Designing a minibinder for an Anaerolineales response regulator

The surface this binder covers is a largely hydrophobic helix face and its neighbouring loops, with a cluster of acidic side chains at one edge. It belongs to a response regulator transcription factor from an Anaerolineales bacterium. The 89-residue binder lays two helices across it. Nothing here is measured: every structure and outcome comes from a prediction model.

Target sequence: MLTETNTAQSSEGIRVLLANDSPLILAGIRAVMTTETGLITVGEVADGAEVQRLSQELVPDVLLLDLEMPGPSPLEIVTHLRQQRPVMKIIALTDGNNEAAIRDVVAAGVSGCLLETEPPEVIVQALHSVAQGGAWFSQGVLAILAQPPVQAQLPQLTEDELAVLRLMVEGKTDHQISRELSLSERTVRYRLQNIYDKLGVNTRIEVAVKAVRLGLA

Starting binder: DRRRRRRRARRRPIYYYWKPRFQTKIQHYENYLNNNDDDDDDDDDDDGDGSGGDASRAERRTYRKYLRNFRQFERQYDEFEREFEREEQ

A model of the two together, with the target as the first chain:
């Protein structure tokens, strides 16, 4: 059920767009928001693909954005909206399981990020605070942000290792590589082993494939 | 799909956690309406209530609105649980 009754533009309240694919979460937030003066639900959307369009049509002050909706990634949505509607504030709502998405949207400029486990009253408090220029982050989100990110690190090959790698990808043997670089074959084998270790592979074909995929050769 | 089922399962504890809070609010508003409403039946007309002496009547209309919204959550929760149990077999 789409609820469009709030489009009547009835008051000076903070205009909120709710983007969540759970009818229960929407119903709970709506119920608590109804008891709050100064908050108006201008729309509800369950499909991330519609968030950008409805933000333009309904002109909300604050978007409460579920990070787990179907459709475009949360980063795409937030990045676009921050560019197109910079005055609109964004609060992300998350179950906490996608730490990369949380880091992405925080870096992209959301004004808040709440765990779904927060009582609905806290969500309402966050809406008020963010609309007035504040920020609101659940303790569990802050804990995630305080940890170093877990990311696939691009292997840090030395220039000497890159030189060996390039020749190996060209199909050169250890002997040919040693001759071209003026190194002993023992040194070439040591550098190849370091390359194998850094790329996490065990065969020459695996190295060549991975080097091409990573743009190293 | 399995990803949608898994997400629904992860969210189920959240709804279970919210329900008692909403039941407390339902009880609060029901108690208020029962204690104050037996002698003065509110109409549902939004007639702009120009009388300052009718603040209690306006408050009762407001509480009925709140109560309807919290009860809607409770009905949707019950429906979610029935559907969830059917899917789990």
């Amino acid at each position: 059920m789409l609820t469009e009754t709030n489009t009547a533009q009835s008051s000076e309240g903070i205009r909120v767009l709710l983007a969540n694919d759970s009818p229960l979460i929407l119903a709970g937030i709506r119920a608590v928001m109804t008891t709050e003066t100064g908050l108006i639900t201008v729309g509800e959307v369950a499909d991330g693909a519609e968030v950008q369009r409805l933000s333009q049509e309904l002109v909300p002050d604050v978007l409460l954005l579920d990070l787990e909706m179907p459709g475009p990634s949360p980063l795409e949505i937030v990045t676009h909206l921050r560019q197109q509607r910079p005055v609109m504030k964004i609060i992300a709502l998350t179950d906490g399981n996608n730490e990369a998405a949380i880091r992405d949207v925080v870096a992209a400029g959301v004004s808040g990020c709440l765990l779904e486990t927060e009582p609905p009253e806290v969500i309402v408090q966050a809406l008020h605070s963010v609309a007035q220029g504040g920020a609101w982050f659940s303790q569990g989100v802050l804990a995630i942000l305080a940890q170093p990110p877990v990311q696939a690190q691009l292997p840090q090959l030395t220039e000497d290792e890159l030189a060996v790698l390039r020749l190996m990808v060209e199909g050169k043997t250890d002997h040919q590589i040693s001759r071209e670089l003026s190194l002993s074959e023992r040194t070439v084998r040591y550098r190849l082993q370091n390359i194998y270790d850094k790329l996490g592979v065990n065969t020459r074909i695996e190295v060549a494939v991975k080097a091409v995929r990573l743009g190293l050769a | 799909d399995r990803r949608r089922r898994r997400r629904r399962a992860r969210r189920r504890p959240i709804y279970y956690y919210w329900k008692p809070r909403f039941q407390t609010k339902i009880q609060h508003y029901e108690n208020y309406l029962n204690n104050n409403d037996d002698d003065d039946d509110d109409d549902d007309d939004d007639d702009g209530d120009g009388s300052g002496g009718d603040a209690s009547r306006a408050e009762r209309r407001t509480y009925r609105k709140y109560l309807r919204n919290f009860r809607q959550f409770e009905r949707q929760y019950d429906e979610f649980e029935r559907e969830f149990e059917r899917e789990e077999q």

Each mutant is made from the parent, the best binder so far, and compared with it.

1. What does F22T do in the binder's first helix? Prediction: The mutant is inferior by the score. In the parent, F22 rests against target G28, V32 and P120, whereas the mutant has no reliable pose. Threonine is probably too small and polar to cover this hydrophobic patch.

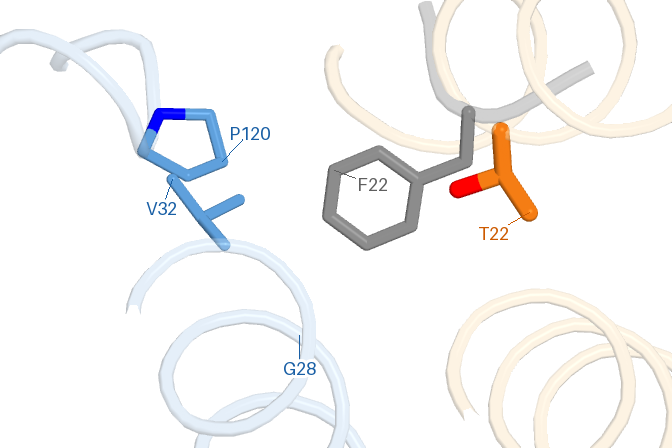
F22T overlaid on the parent's pose near target G28, V32 and P120, with the old side chain gray, the new one orange and target residues blue. These views use one predicted model apiece and draw its polar contacts as dashes; the text goes by what most predictions agree on, which may be fewer bonds.

2. How do K25L in the first helix and F80I in the second fare together? Prediction: By the score, the pair is far inferior. Binder K25 only grazes target E121, and F80 lies against target L24. The model cannot place the mutant with confidence, and neither mutation can be singled out.

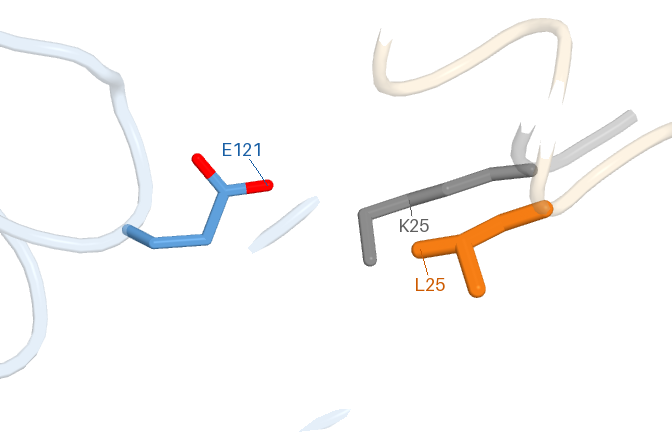
K25L overlaid on the parent's pose beside target E121.

3. What follows from N69A in the second helix? Prediction: Mutant and parent are about level, so the parent stays. N69 touches target A31 and hydrogen-bonds to target T34. Alanine packs against both, while binder Q76 gains contact with target A27. The hydrogen bond appears dispensable.

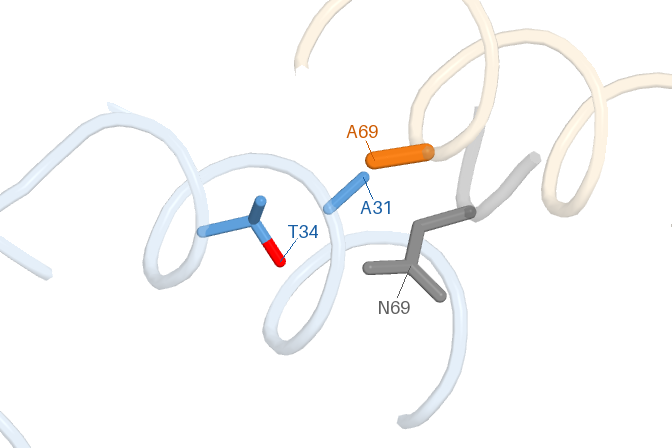
N69A with target A31 and T34.

4. What about F73Q, one turn further along? Prediction: This mutant is far inferior by the score. The parent's ring lies across target L24, A27 and G28, and with glutamine no dependable pose emerges. Alanine and glycine leave a shallow nonpolar surface, which likely suits a flat ring better than a polar amide.

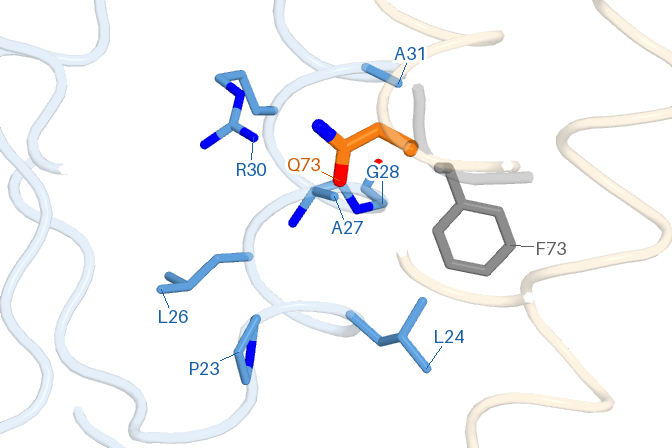
F73Q overlaid on the parent's pose, facing target L24, A27, G28 and their neighbours.

5. How does R11H in the first helix compare? Prediction: The score is essentially unchanged, and the parent is kept. R11 forms salt bridges with target D21, D66 and E116. Histidine gives these up, keeps the contact with target I25 and hydrogen-bonds to target S22, while binder K65 leaves target T34. The bridges from this position seem replaceable.

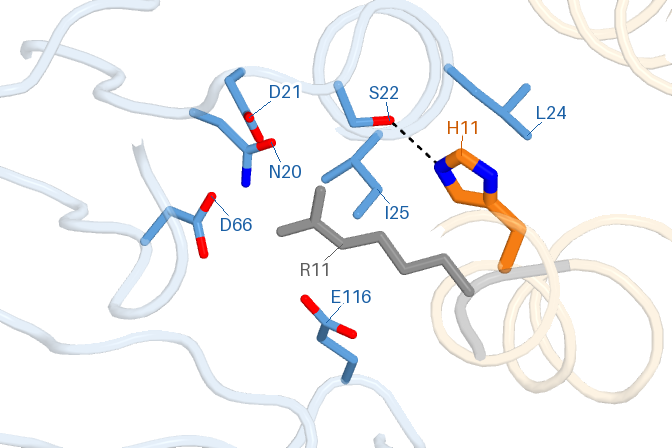
R11H among target D21, S22, I25, D66 and E116.

6. What happens with R10E and K25Q, both in the first helix? Prediction: The double mutant is inferior by the score. In the parent, R10 pairs with target D95 and K25 brushes target E121; the mutant's placement is uncertain. Glutamate may be repelled by the nearby acids, although K25Q could contribute too.

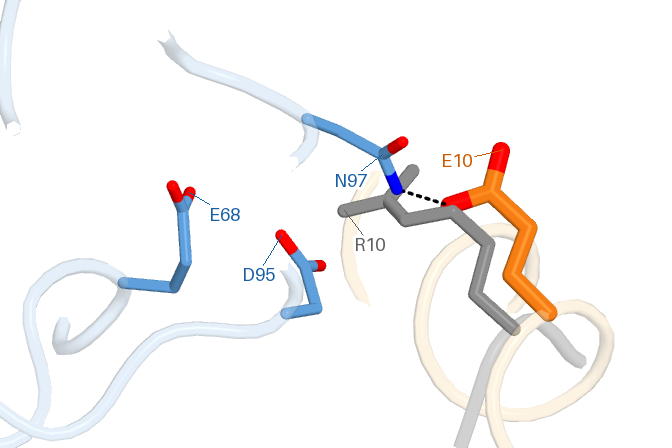
R10E near target E68, D95 and N97.

7. How does I14N in the first helix perform? Prediction: By the score, it is inferior. I14 packs against target E116 and T117, and the asparagine mutant has no trustworthy pose. This suggests that the site prefers a nonpolar side chain, even beside polar target residues.

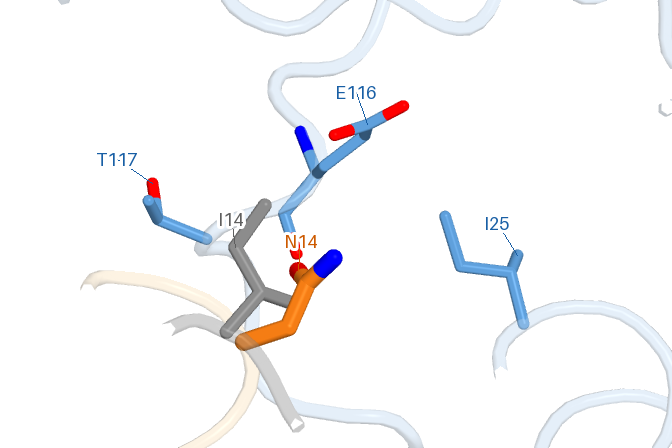
I14N near target I25, E116 and T117.

8. What comes of R7K in the first helix with Y66L in the second? Prediction: The combination is inferior by the score. R7 packs against target E68, hydrogen-bonds to its backbone and forms a salt bridge with target D21. Binder Y66 covers target T34 and T35. No convincing pose remains, and either mutation could be responsible.

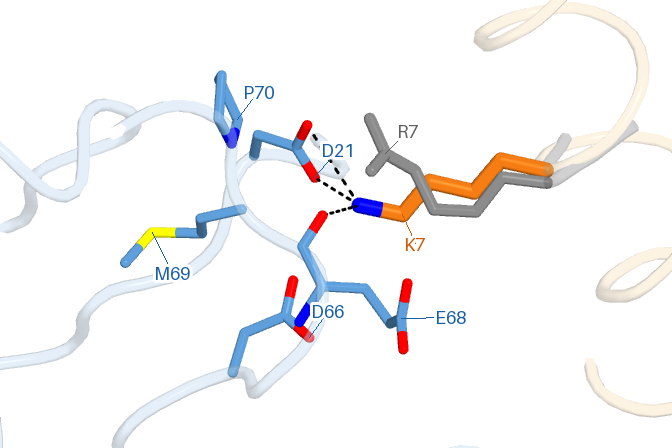
R7K near target D21, E68 and P70.

9. And R11E in the first helix with Y77A in the second? Prediction: Far superior by the score, this mutant becomes the parent. E11 trades arginine's salt bridges for a hydrogen bond to target S22 and packing on target S22 and L24. A77 scarcely reaches target L24, which tyrosine lay against.

The binder's other arginines rearrange. R10 leaves target D95 for target D21 and D66, R3 meets target P70, and R7 loses its salt bridge and backbone hydrogen bond. R10 may serve the acidic cluster better than R11 did, but the gain belongs to the two mutations jointly.

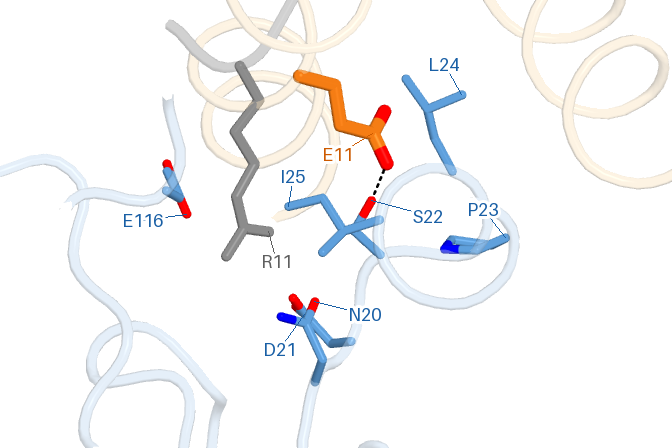
R11E with target D21, S22, L24 and I25.

10. What does I14V do to this parent? Prediction: The mutant is superior by the score and is carried forward. Isoleucine here touches target L24, I25 and E116, while valine touches target I25, E116 and T117. Valine is still nonpolar, unlike asparagine, and being one carbon smaller than isoleucine it may fit more comfortably.

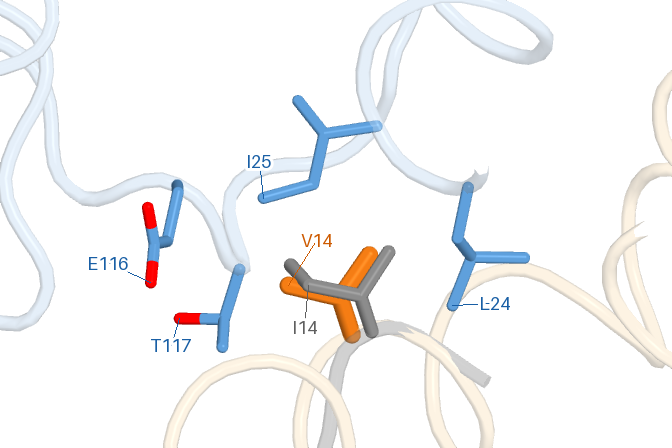
I14V with target L24, I25, E116 and T117.

11. How does F80I fare alone? Prediction: It is inferior by the score. F80 has no consistent target contact in this parent, whereas isoleucine reaches target L24 and binder N69 hydrogen-bonds to target T34. These gains do not explain the result. A β-branched residue may suit the binder's helix less well.

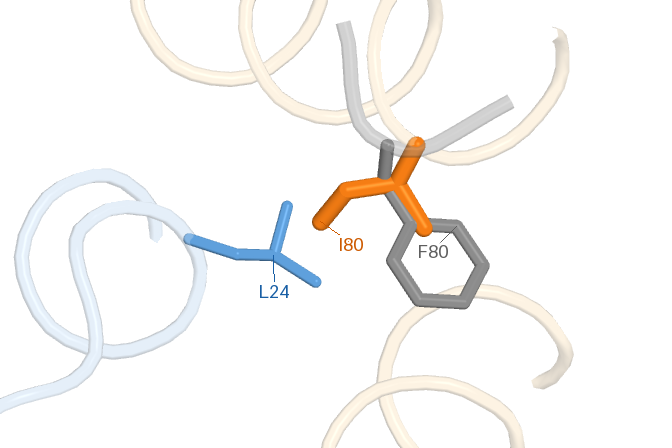
F80I beside target L24.

12. What is the effect of R21H in the first helix? Prediction: By the score, histidine is inferior. Arginine lies on target P119; histidine moves to target P120 and E121, hydrogen-bonding to the latter. Binder R7, F22 and N69 also gain contacts, with target P23, A31 and T34 respectively. Covering that first proline may matter more than these additions.

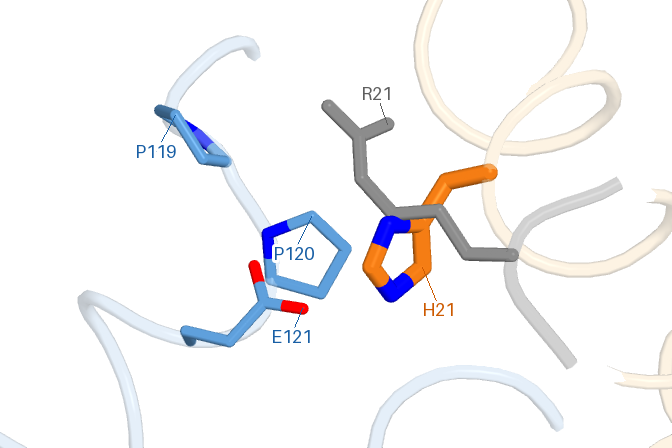
R21H with target P119, P120 and E121.

13. What does R7K do by itself? Prediction: The lysine mutant is inferior by the score. Both side chains pack on target S22, and lysine adds a hydrogen bond to the backbone of target D21. The charge is unchanged, and the contacts offer no clear explanation.

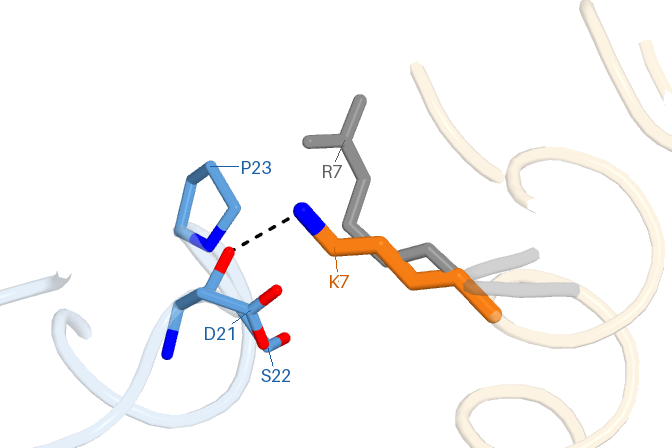
R7K with target D21, S22 and P23.

14. How does Q72E in the second helix compare? Prediction: The two designs are about equal by the score, so Q72 stays. Glutamine and glutamate alike only skim target A27 and R30. The new negative charge forms no salt bridge with that arginine, consistent with a peripheral position.

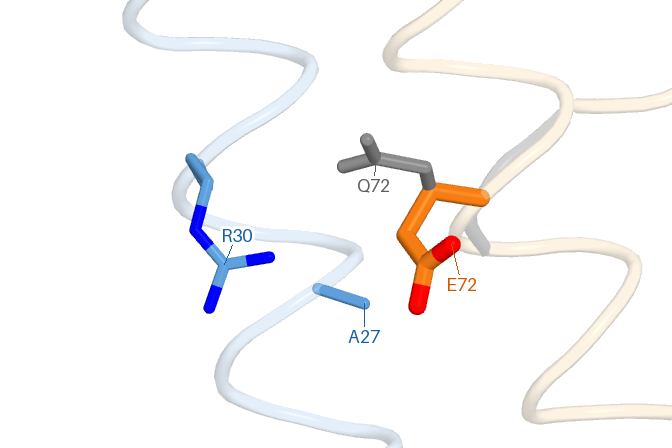
Q72E near target A27 and R30.

15. What if R21H is combined with D41T, in the binder's loop? Prediction: The pair is inferior by the score. Position 41 makes no lasting target contact in either form. H21 again leaves target P119, touching target P120 and hydrogen-bonding to target E121. Binder F22 gains target A31, and binder K65 loses target T34. Since R21H alone is also inferior, it is the likelier cause.

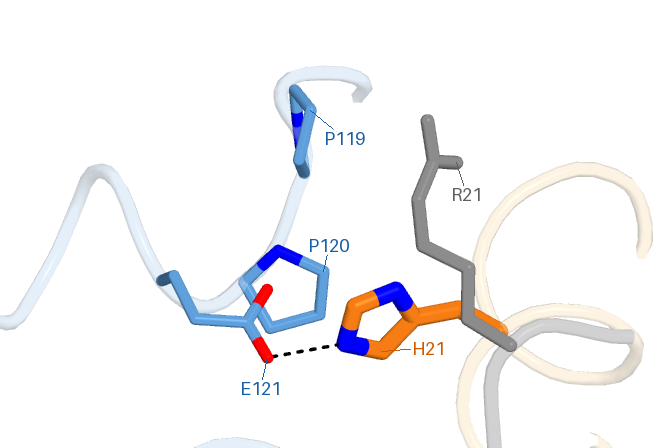
R21H, from the double mutant, with target P119, P120 and E121.

16. What does V14Y bring? Prediction: By the score, the mutant is far inferior. Tyrosine keeps target I25 and E116 but exchanges target T117 for L24. Binder E11 and P13 pick up target I25 and T117, yet binder W18 loses target I25 and binder R21 slides from target P119 to P120. The bulky ring probably disturbs its neighbours' packing.

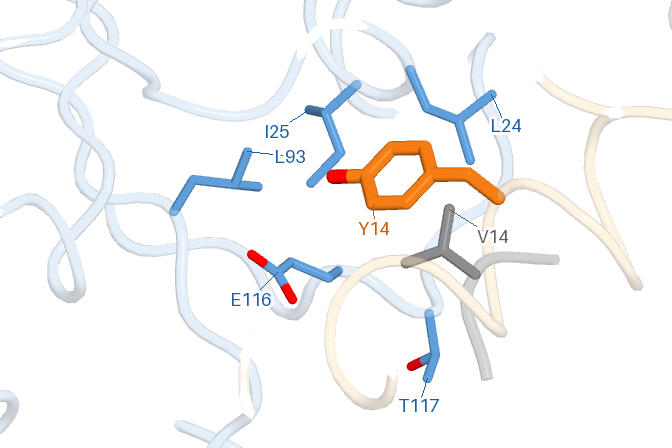
V14Y with target L24, I25, E116 and T117.

17. What follows from P13R in the first helix? Prediction: Arginine proves far inferior by the score. Proline hardly touches target T117, while arginine forms a salt bridge with target D95. Binder F22 and N69 gain contacts, but binder E11 loses target L24. The contacts explain little of so large a drop; proline may help shape this stretch of helix.

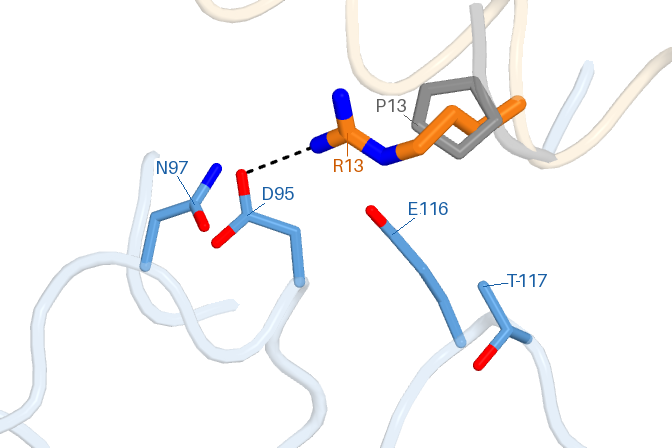
P13R near target D95, E116 and T117.

18. How does Y17A, also in the first helix, perform? Prediction: The mutant is superior by the score and replaces the parent. Tyrosine leans on target T117, which alanine only brushes, and binder F22 gains contact with target A31. Removing the ring may let the helix settle, and alanine itself favors helices.

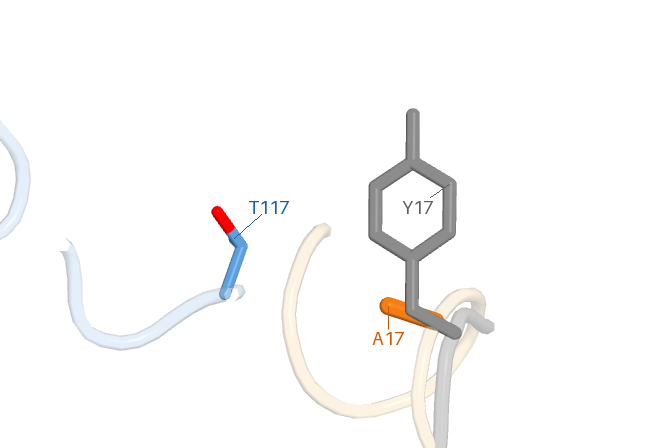
Y17A beside target T117.

The best design overall is mutant 18, which carries R11E, I14V, Y17A and Y77A. It is far superior to the start by the score, and its interface is predicted with confidence.

Final binder: DRRRRRRRARERPVYYAWKPRFQTKIQHYENYLNNNDDDDDDDDDDDGDGSGGDASRAERRTYRKYLRNFRQFERQADEFEREFEREEQ

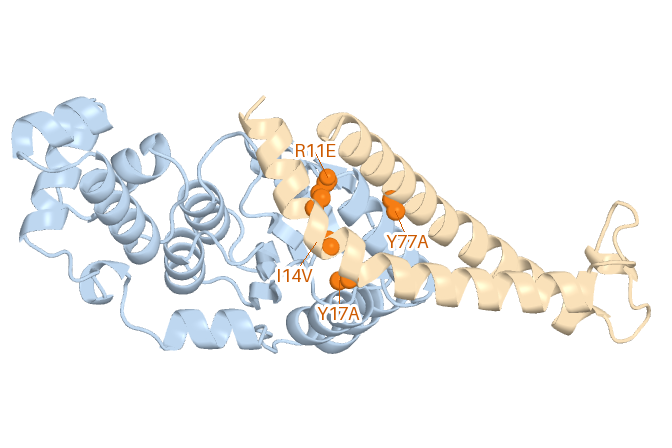
The final complex, with the target pale blue, the binder pale orange and side chains that differ from the start as orange spheres.

What does this target want from a binder? The predictions favor aromatic cover for its hydrophobic face, with binder F22 over target G28, A31, V32 and P120, and binder F73 over target L24, A27 and G28. Binder W18 and F70 extend that cover, though neither is mutated here. Position 14 does best with a small nonpolar side chain against target I25, and position 17 does better with alanine than tyrosine.

At the acidic edge, the favored arrangement has binder R10 bridging target D21, D66 and E116, with binder E11 hydrogen-bonded to target S22. E11 is tested only together with A77. Binder positions 69 and 72 tolerate the changes tried.

The predictions argue against polar replacements at binder positions 14, 22 and 73, and against a large ring at 14. They also favor keeping binder R7, P13, R21 and F80, even when a substitute offers a new contact.